A minibinder for a Bacillaceae DUF2508 family protein

The target is a DUF2508 family protein from Bacillaceae, or possibly one domain of it: MLGMLISEIEQKELEYIIKREMEEILLDIESDYIDPLIKNAMMERYQVLFQLFRRIANQHEIVKYIR

The starting design is a 94-residue minibinder: MSEIELTEEEIEEVIEIYEEVAEAIEEAIENGEIEVDDDDDEDDAVFIVTLLILLLMRELMRGKPRKQRIAMNILFLILIKKLTFAVRRKKKNS

Every structure and binding outcome here comes from prediction, and none has been measured.

The binder sits on a largely helical site, using its second and third helices. On helix 2, Phe47, Ile48, Thr50, Leu54 and Leu55 meet a mostly hydrophobic target surface that includes Met4, Leu14, Ile17, Leu49 and Leu52. On helix 3, Asn73, Phe76 and Leu77 lie along the target's stretch from Ala41 to Val48. Salt bridges join the binder's Asp44, Arg58, Arg66 and Arg69 to the target's Arg55, Glu21, Asp28 and Glu24, respectively.

Each round mutates the template, meaning the best design so far, and is judged against it. Mutated residues always belong to the binder.

Round 1. Methionine goes in place of Ile48, which packs on target Met4, and arginine in place of Leu54, which packs on target Glu21 and Leu49. Introducing the pair is predicted to lower binding sharply. No reliable pose emerges. Burying a charge beside Leu49 may be costly, though the methionine could also contribute.

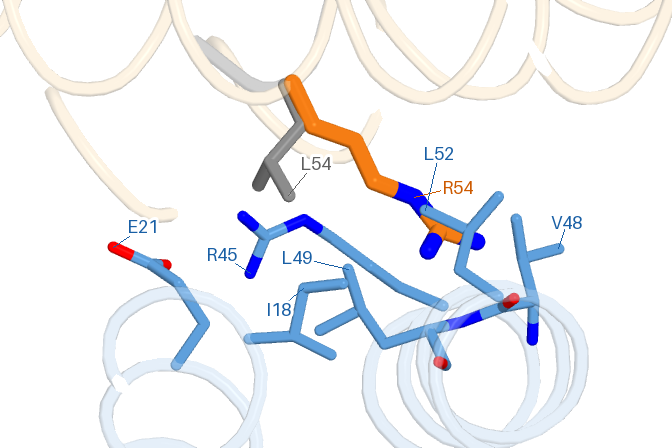
Arginine in place of Leu54, laid onto the template's pose near target Glu21 and Leu49, with the old side chain gray, the new one orange and target residues blue. Only one of the repeated predictions is pictured each time, with dashes for its possible hydrogen bonds; only those that persist from model to model count as bonds in the text.

Round 2. Phenylalanine goes in place of Leu51, which grazes target Leu14 and Ile18, and alanine in place of Leu55, which rests on target Leu14 and Ile17. The variant is expected to bind far worse. The model cannot place it with confidence. Alanine probably leaves a hydrophobic patch uncovered, and the ring may crowd its neighbors.

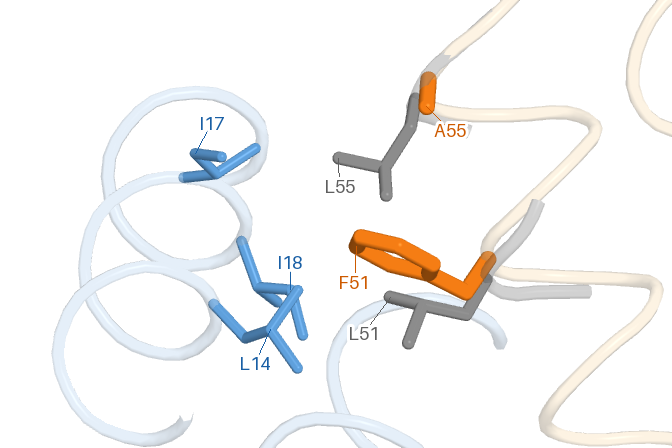
Phenylalanine in place of Leu51 and alanine in place of Leu55, with target Leu14, Ile17 and Ile18.

Round 3. Histidine goes in place of Asp43, which has a backbone hydrogen bond with target Arg55, and valine in place of the lightly engaged Leu51. Taken together, they appear to disfavor predicted binding. His43 keeps the bond and Val51 packs on target Leu14 and Leu52, so the contacts do not explain the drop. Losing a negative charge near Arg55 is one possibility.

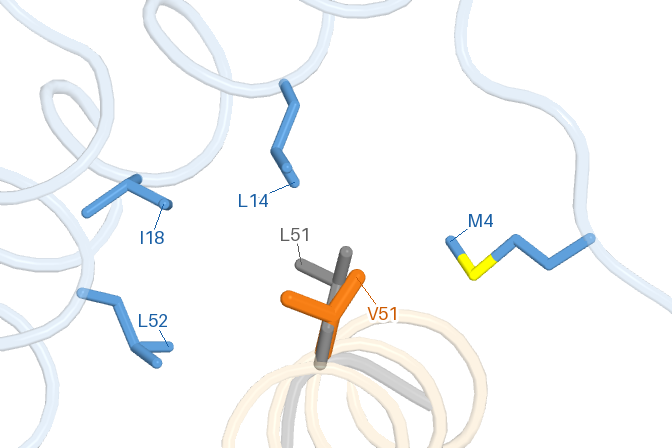
Valine in place of Leu51, with target Met4, Leu14, Ile18 and Leu52.

Round 4. Glutamate goes in place of Asp37 and threonine in place of Asp40, loop residues with no steady target contact. Benchmarked against the template, the variant ranks lower for predicted binding. Its pose is uncertain, and there is no direct contact to blame. The aspartates may help shape the loop leading into helix 2.

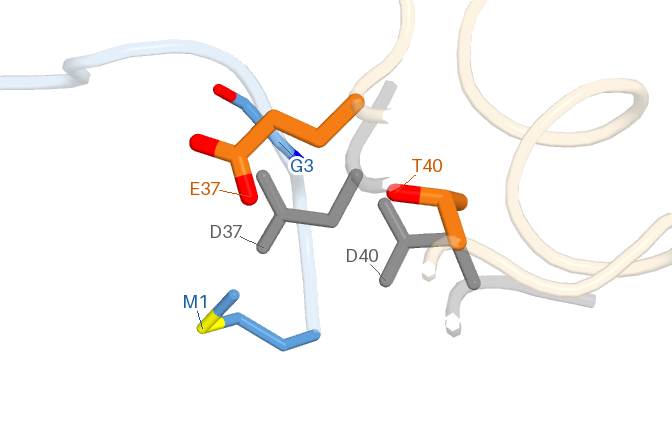
Glutamate in place of Asp37 and threonine in place of Asp40, laid onto the template's pose near target Met1 and Gly3.

Round 5. Serine goes in place of Arg66, which forms a salt bridge with target Asp28 and a hydrogen bond to its backbone. Following this mutation, modelled binding is greatly reduced. No dependable pose remains. Serine has neither arginine's reach nor its charge, which suggests that this link to Asp28 anchors helix 3.

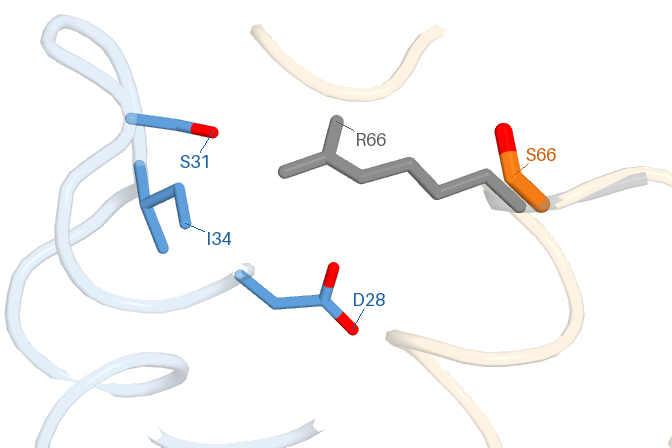
Serine in place of Arg66, with target Asp28, Ser31 and Ile34.

Round 6. Proline goes in place of Met1 and arginine in place of Lys81, neither of which touches the target steadily. The result is a gain in predicted affinity, and the variant becomes the template. Pro1 packs on target Tyr33, binder Ile70 now meets target Asp28, and Arg81 has no steady partner in this model. Proline rings often stack well on aromatic rings, but either mutation could be responsible.

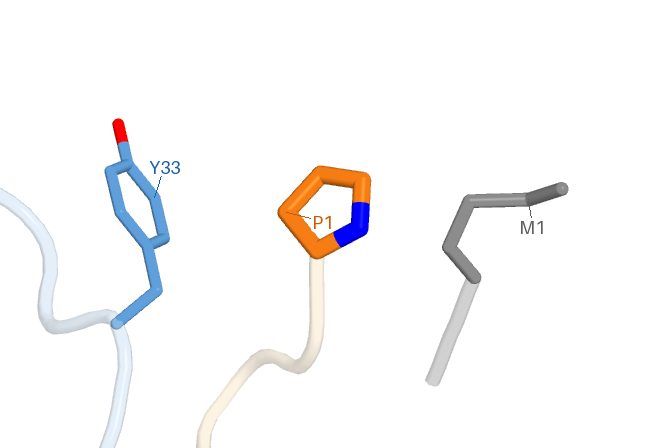
Proline in place of Met1 near target Tyr33, with the old binder laid onto the new pose.

Round 7. Valine goes in place of both Ile74, which brushes target Ile38 and Ala41, and Ile80, which brushes target Val48. Introducing the two is predicted to raise binding, and both are carried forward. Val74 only grazes Ala41, Val80 has no steady contact, and binder Arg66 loses its hydrogen bond to the backbone of target Asp28. These contacts leave the gain unexplained, though smaller side chains might let helix 3 settle more comfortably.

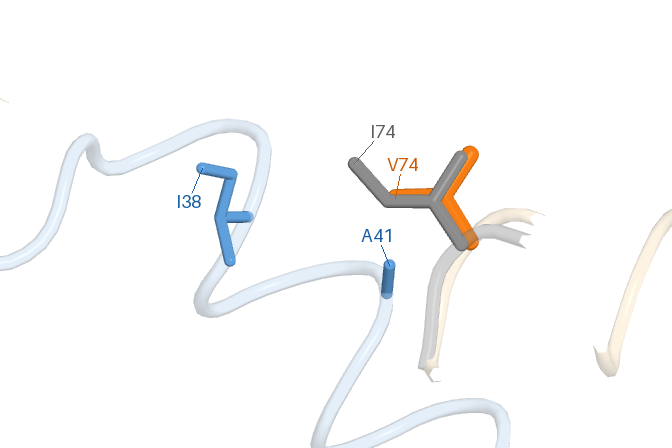
Valine in place of Ile74, with target Ile38 and Ala41.

Round 8. Asparagine goes in place of Leu77, which packs on target Ala41, Glu44 and Arg45. The variant is expected to bind better and becomes the template. Asn77 still lies against Glu44 and Arg45 and adds a hydrogen bond to the backbone of Ala41, while binder Val80 now packs on target Val48. An amide probably suits these charged surroundings better than leucine, since it can both pack and hydrogen bond.

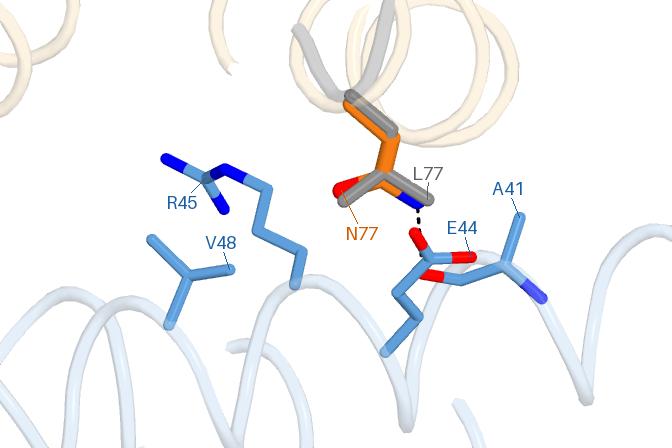
Asparagine in place of Leu77, with target Ala41, Glu44, Arg45 and Val48.

Round 9. Isoleucine goes in place of Leu51, which now packs on target Leu14, and alanine in place of Leu60, which has no steady target contact. Together they appear neutral for predicted binding, so the template stands. Ile51 reaches target Leu52 as well, but binder Leu55 loses target Leu14 and binder Arg66 loses a hydrogen bond to target Ser31. The gains and losses may cancel.

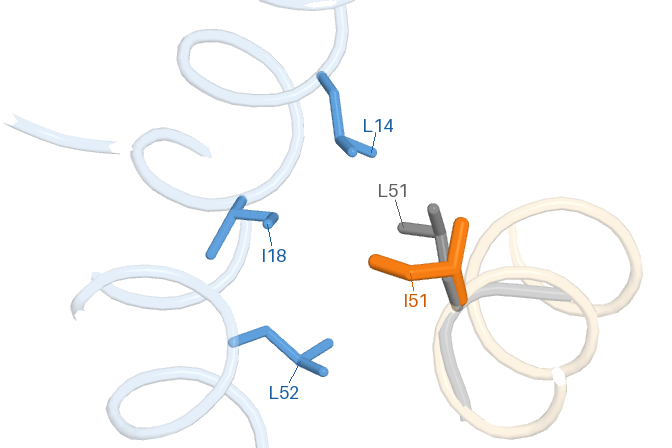
Isoleucine in place of Leu51, with target Leu14, Ile18 and Leu52.

Round 10. Alanine goes in place of Val49, which has no steady target contact, and leucine in place of Ile70, which packs on target Asp28 and Ile34. Against the template, the variant ranks lower for predicted binding. Leu70 trades Ile34 for target Met42, binder Asn73 gains target Ala41, and binder Val80 loses target Val48. Ala49 makes no steady contact either, so any cost from it is presumably indirect.

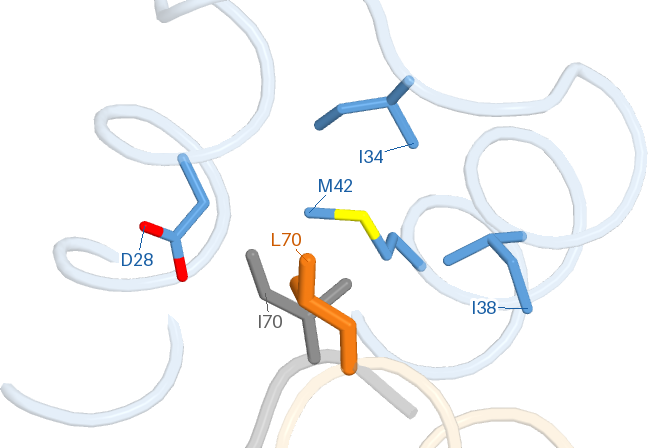
Leucine in place of Ile70, with target Asp28, Ile34, Ile38 and Met42.

Round 11. Isoleucine goes in place of Leu54, which sits against target Glu21 and Leu49, and tryptophan in place of Asn73, which sits against target Met42 and Arg45. Following these mutations, modelled binding falls steeply. The complex has no trustworthy pose. Tryptophan may be too large for the space, or isoleucine's branching may fit poorly where leucine sat.

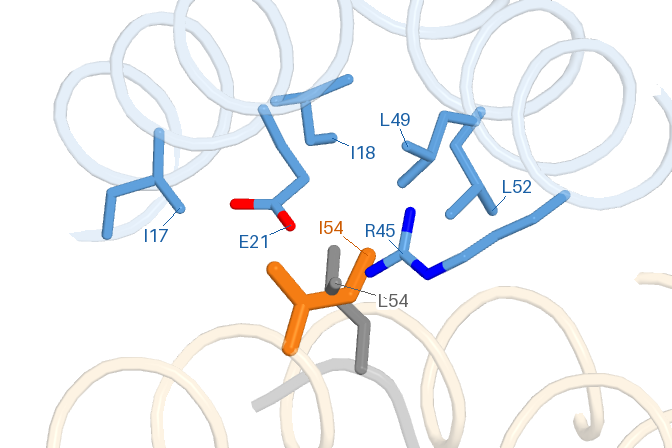
Isoleucine in place of Leu54, with target residues including Glu21, Leu49 and Leu52.

Round 12. Leucine again goes in place of Ile70, next to target Asp28 and Ile34, now with glutamine in place of Arg89, which has no steady partner on the target. Predicted affinity is about level, and neither is kept. Leu70 again swaps Ile34 for Met42, and Gln89 makes no steady contact. This points toward Ala49 as the liability in round 10.

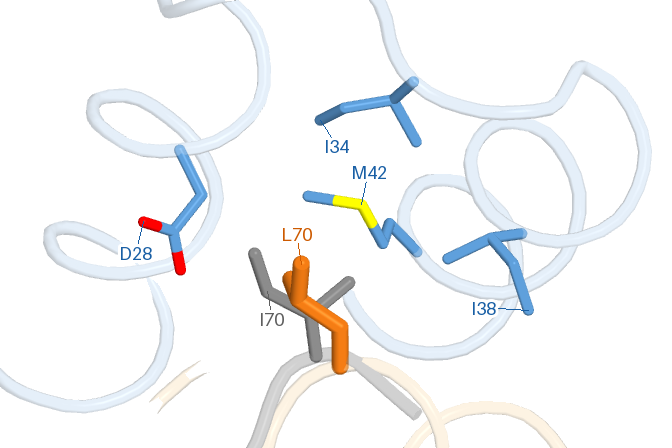
Leucine in place of Ile70, beside target Asp28, Ile34, Ile38 and Met42.

Round 13. The only mutation is isoleucine in place of Leu51, which packs on target Leu14. Introducing it is predicted to leave binding intact, and the template is unchanged. As in round 9, Ile51 adds target Leu52 while binder Leu55 loses Leu14. The two isomers seem to cover this patch differently but about equally well.

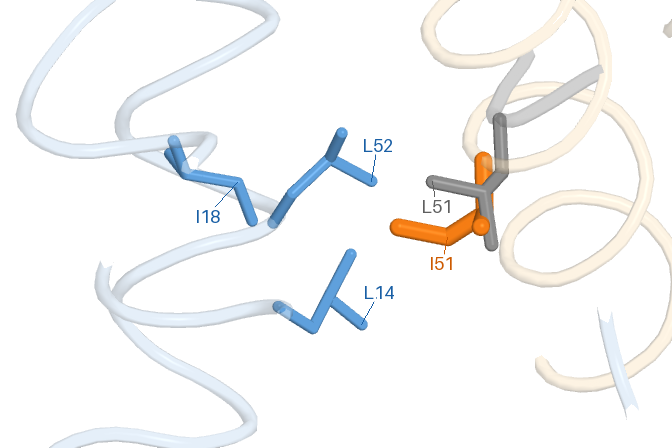
Isoleucine in place of Leu51, beside target Leu14, Ile18 and Leu52.

Round 14. Tyrosine goes in place of both Asp44, the salt-bridge partner of target Arg55, and Leu51, which contacts target Leu14. The variant is expected to bind worse. Tyr44 only skims target Leu2 and Arg55, and Tyr51 keeps Leu14 while binder Leu55 loses it. The missing salt bridge is a plausible cause, although a ring at position 51 also features in round 2's decline.

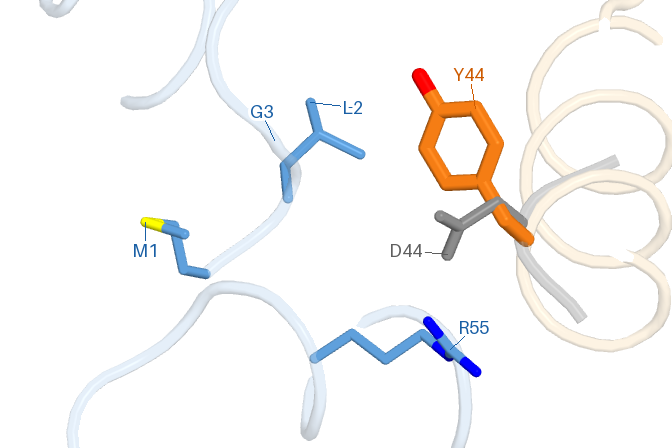
Tyrosine in place of Asp44, with target Met1, Leu2, Gly3 and Arg55.

Round 15. Leucine alone goes in place of Ile70, which rests on target Asp28 and Ile34. Taken on its own, it appears neutral for predicted binding and is not kept. Leu70 packs on target Asp28 and Met42. Binder Met72 and Asn73 gain target Arg45 and Ala41, respectively, while binder Arg66 loses its bond to target Ser31. Either isomer seems to fit, strengthening the inference that round 10 suffers from Ala49, perhaps through looser packing within the binder.

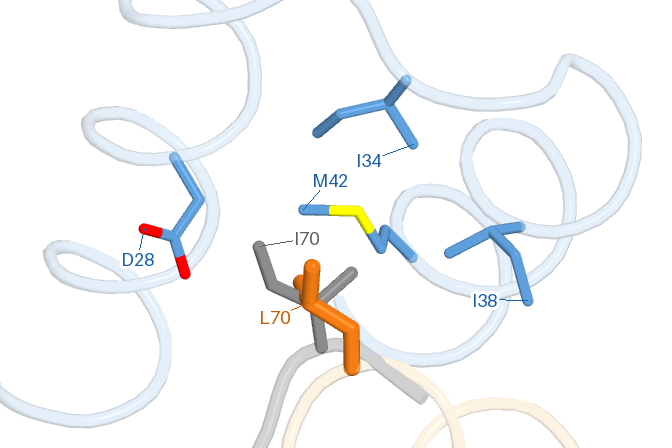
Leucine in place of Ile70, among target Asp28, Ile34, Ile38 and Met42.

Round 16. Leucine goes in place of Asp43, with its backbone hydrogen bond to target Arg55, and tyrosine in place of Phe47, which packs on target Leu2, Leu52, Arg55 and Ile56. Benchmarked against the template, the variant ranks far lower for predicted binding. Leu43 makes only glancing contact with Arg55, Tyr47 loses Leu2 and Ile56, and binder Val80 leaves target Val48. Both mutations may loosen the grip around Arg55.

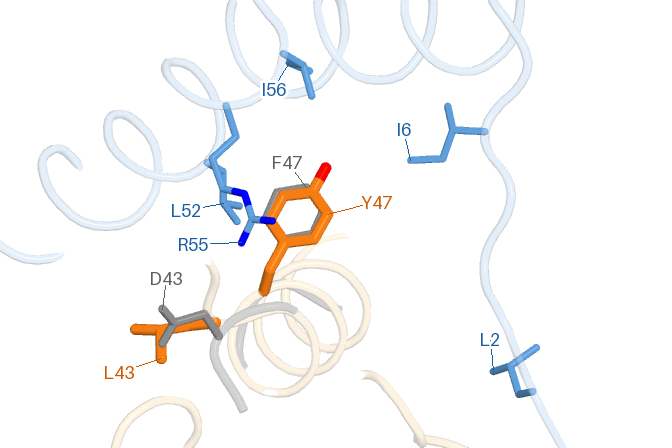
Tyrosine in place of Phe47 and leucine in place of Asp43, with target Leu2, Ile6, Leu52, Arg55 and Ile56.

Round 17. Tyrosine again goes in place of Phe47, in its pocket by target Leu52, with methionine in place of Arg81, which in this template forms a salt bridge with target Glu44. Following these mutations, modelled binding is much reduced. Tyr47 keeps only Leu52, Met81 has no steady contact, and binder Arg66 and Val80 lose target Ser31 and Val48, respectively. Two large drops sharing Tyr47 suggest that the mostly hydrophobic pocket tolerates a hydroxyl poorly, though tyrosine is never tried alone.

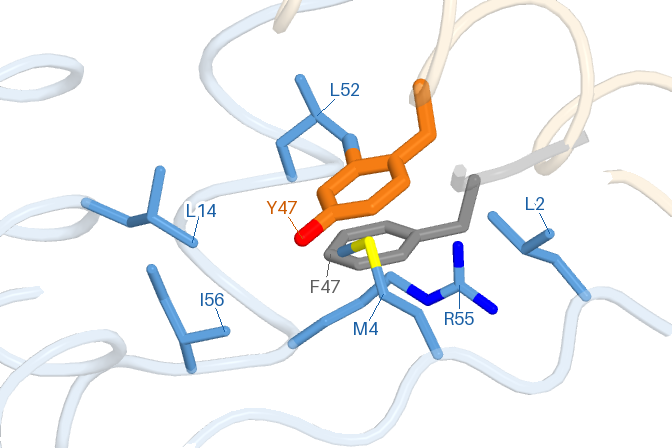
Tyrosine in place of Phe47, with target residues including Leu2, Leu52, Arg55 and Ile56.

The best design is the template from round 8, carrying Pro1, Val74, Asn77, Val80 and Arg81. It has a confidently modelled interface and is predicted to bind far better than the start.

Its sequence is: PSEIELTEEEIEEVIEIYEEVAEAIEEAIENGEIEVDDDDDEDDAVFIVTLLILLLMRELMRGKPRKQRIAMNVLFNILVRKLTFAVRRKKKNS

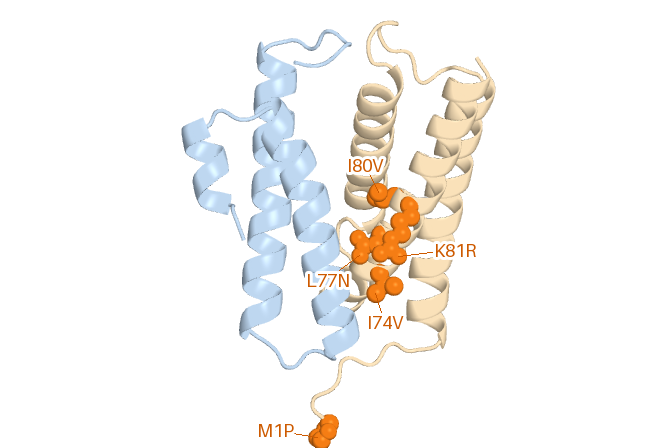
The final complex, with the target pale blue, the binder pale orange and the side chains that differ from the start as orange spheres.

On binder helix 2, the predictions favor a hydrophobic face edged with charge. That means phenylalanine at 47 against target Leu2, Leu52 and Ile56, leucine or isoleucine at 51, leucines at 54 and 55, and aspartates at 43 and 44 beside target Arg55. On helix 3, they favor arginine at 66 for target Asp28 and asparagine at 77 for the backbone of target Ala41, the two preferences that single mutations establish. Isoleucine or leucine serves at 70. The best design also keeps Asn73, valines at 74 and 80, and Arg81 facing target Glu44. Its Arg58, Arg69 and Phe76 contact the target but go untested.

The predictions argue most clearly against serine at 66. With less certainty, because the mutations come in pairs, they also disfavor tyrosine at 47, rings at 51, arginine or isoleucine at 54, alanine at 49 or 55, tryptophan at 73, and giving up the acids near target Arg55.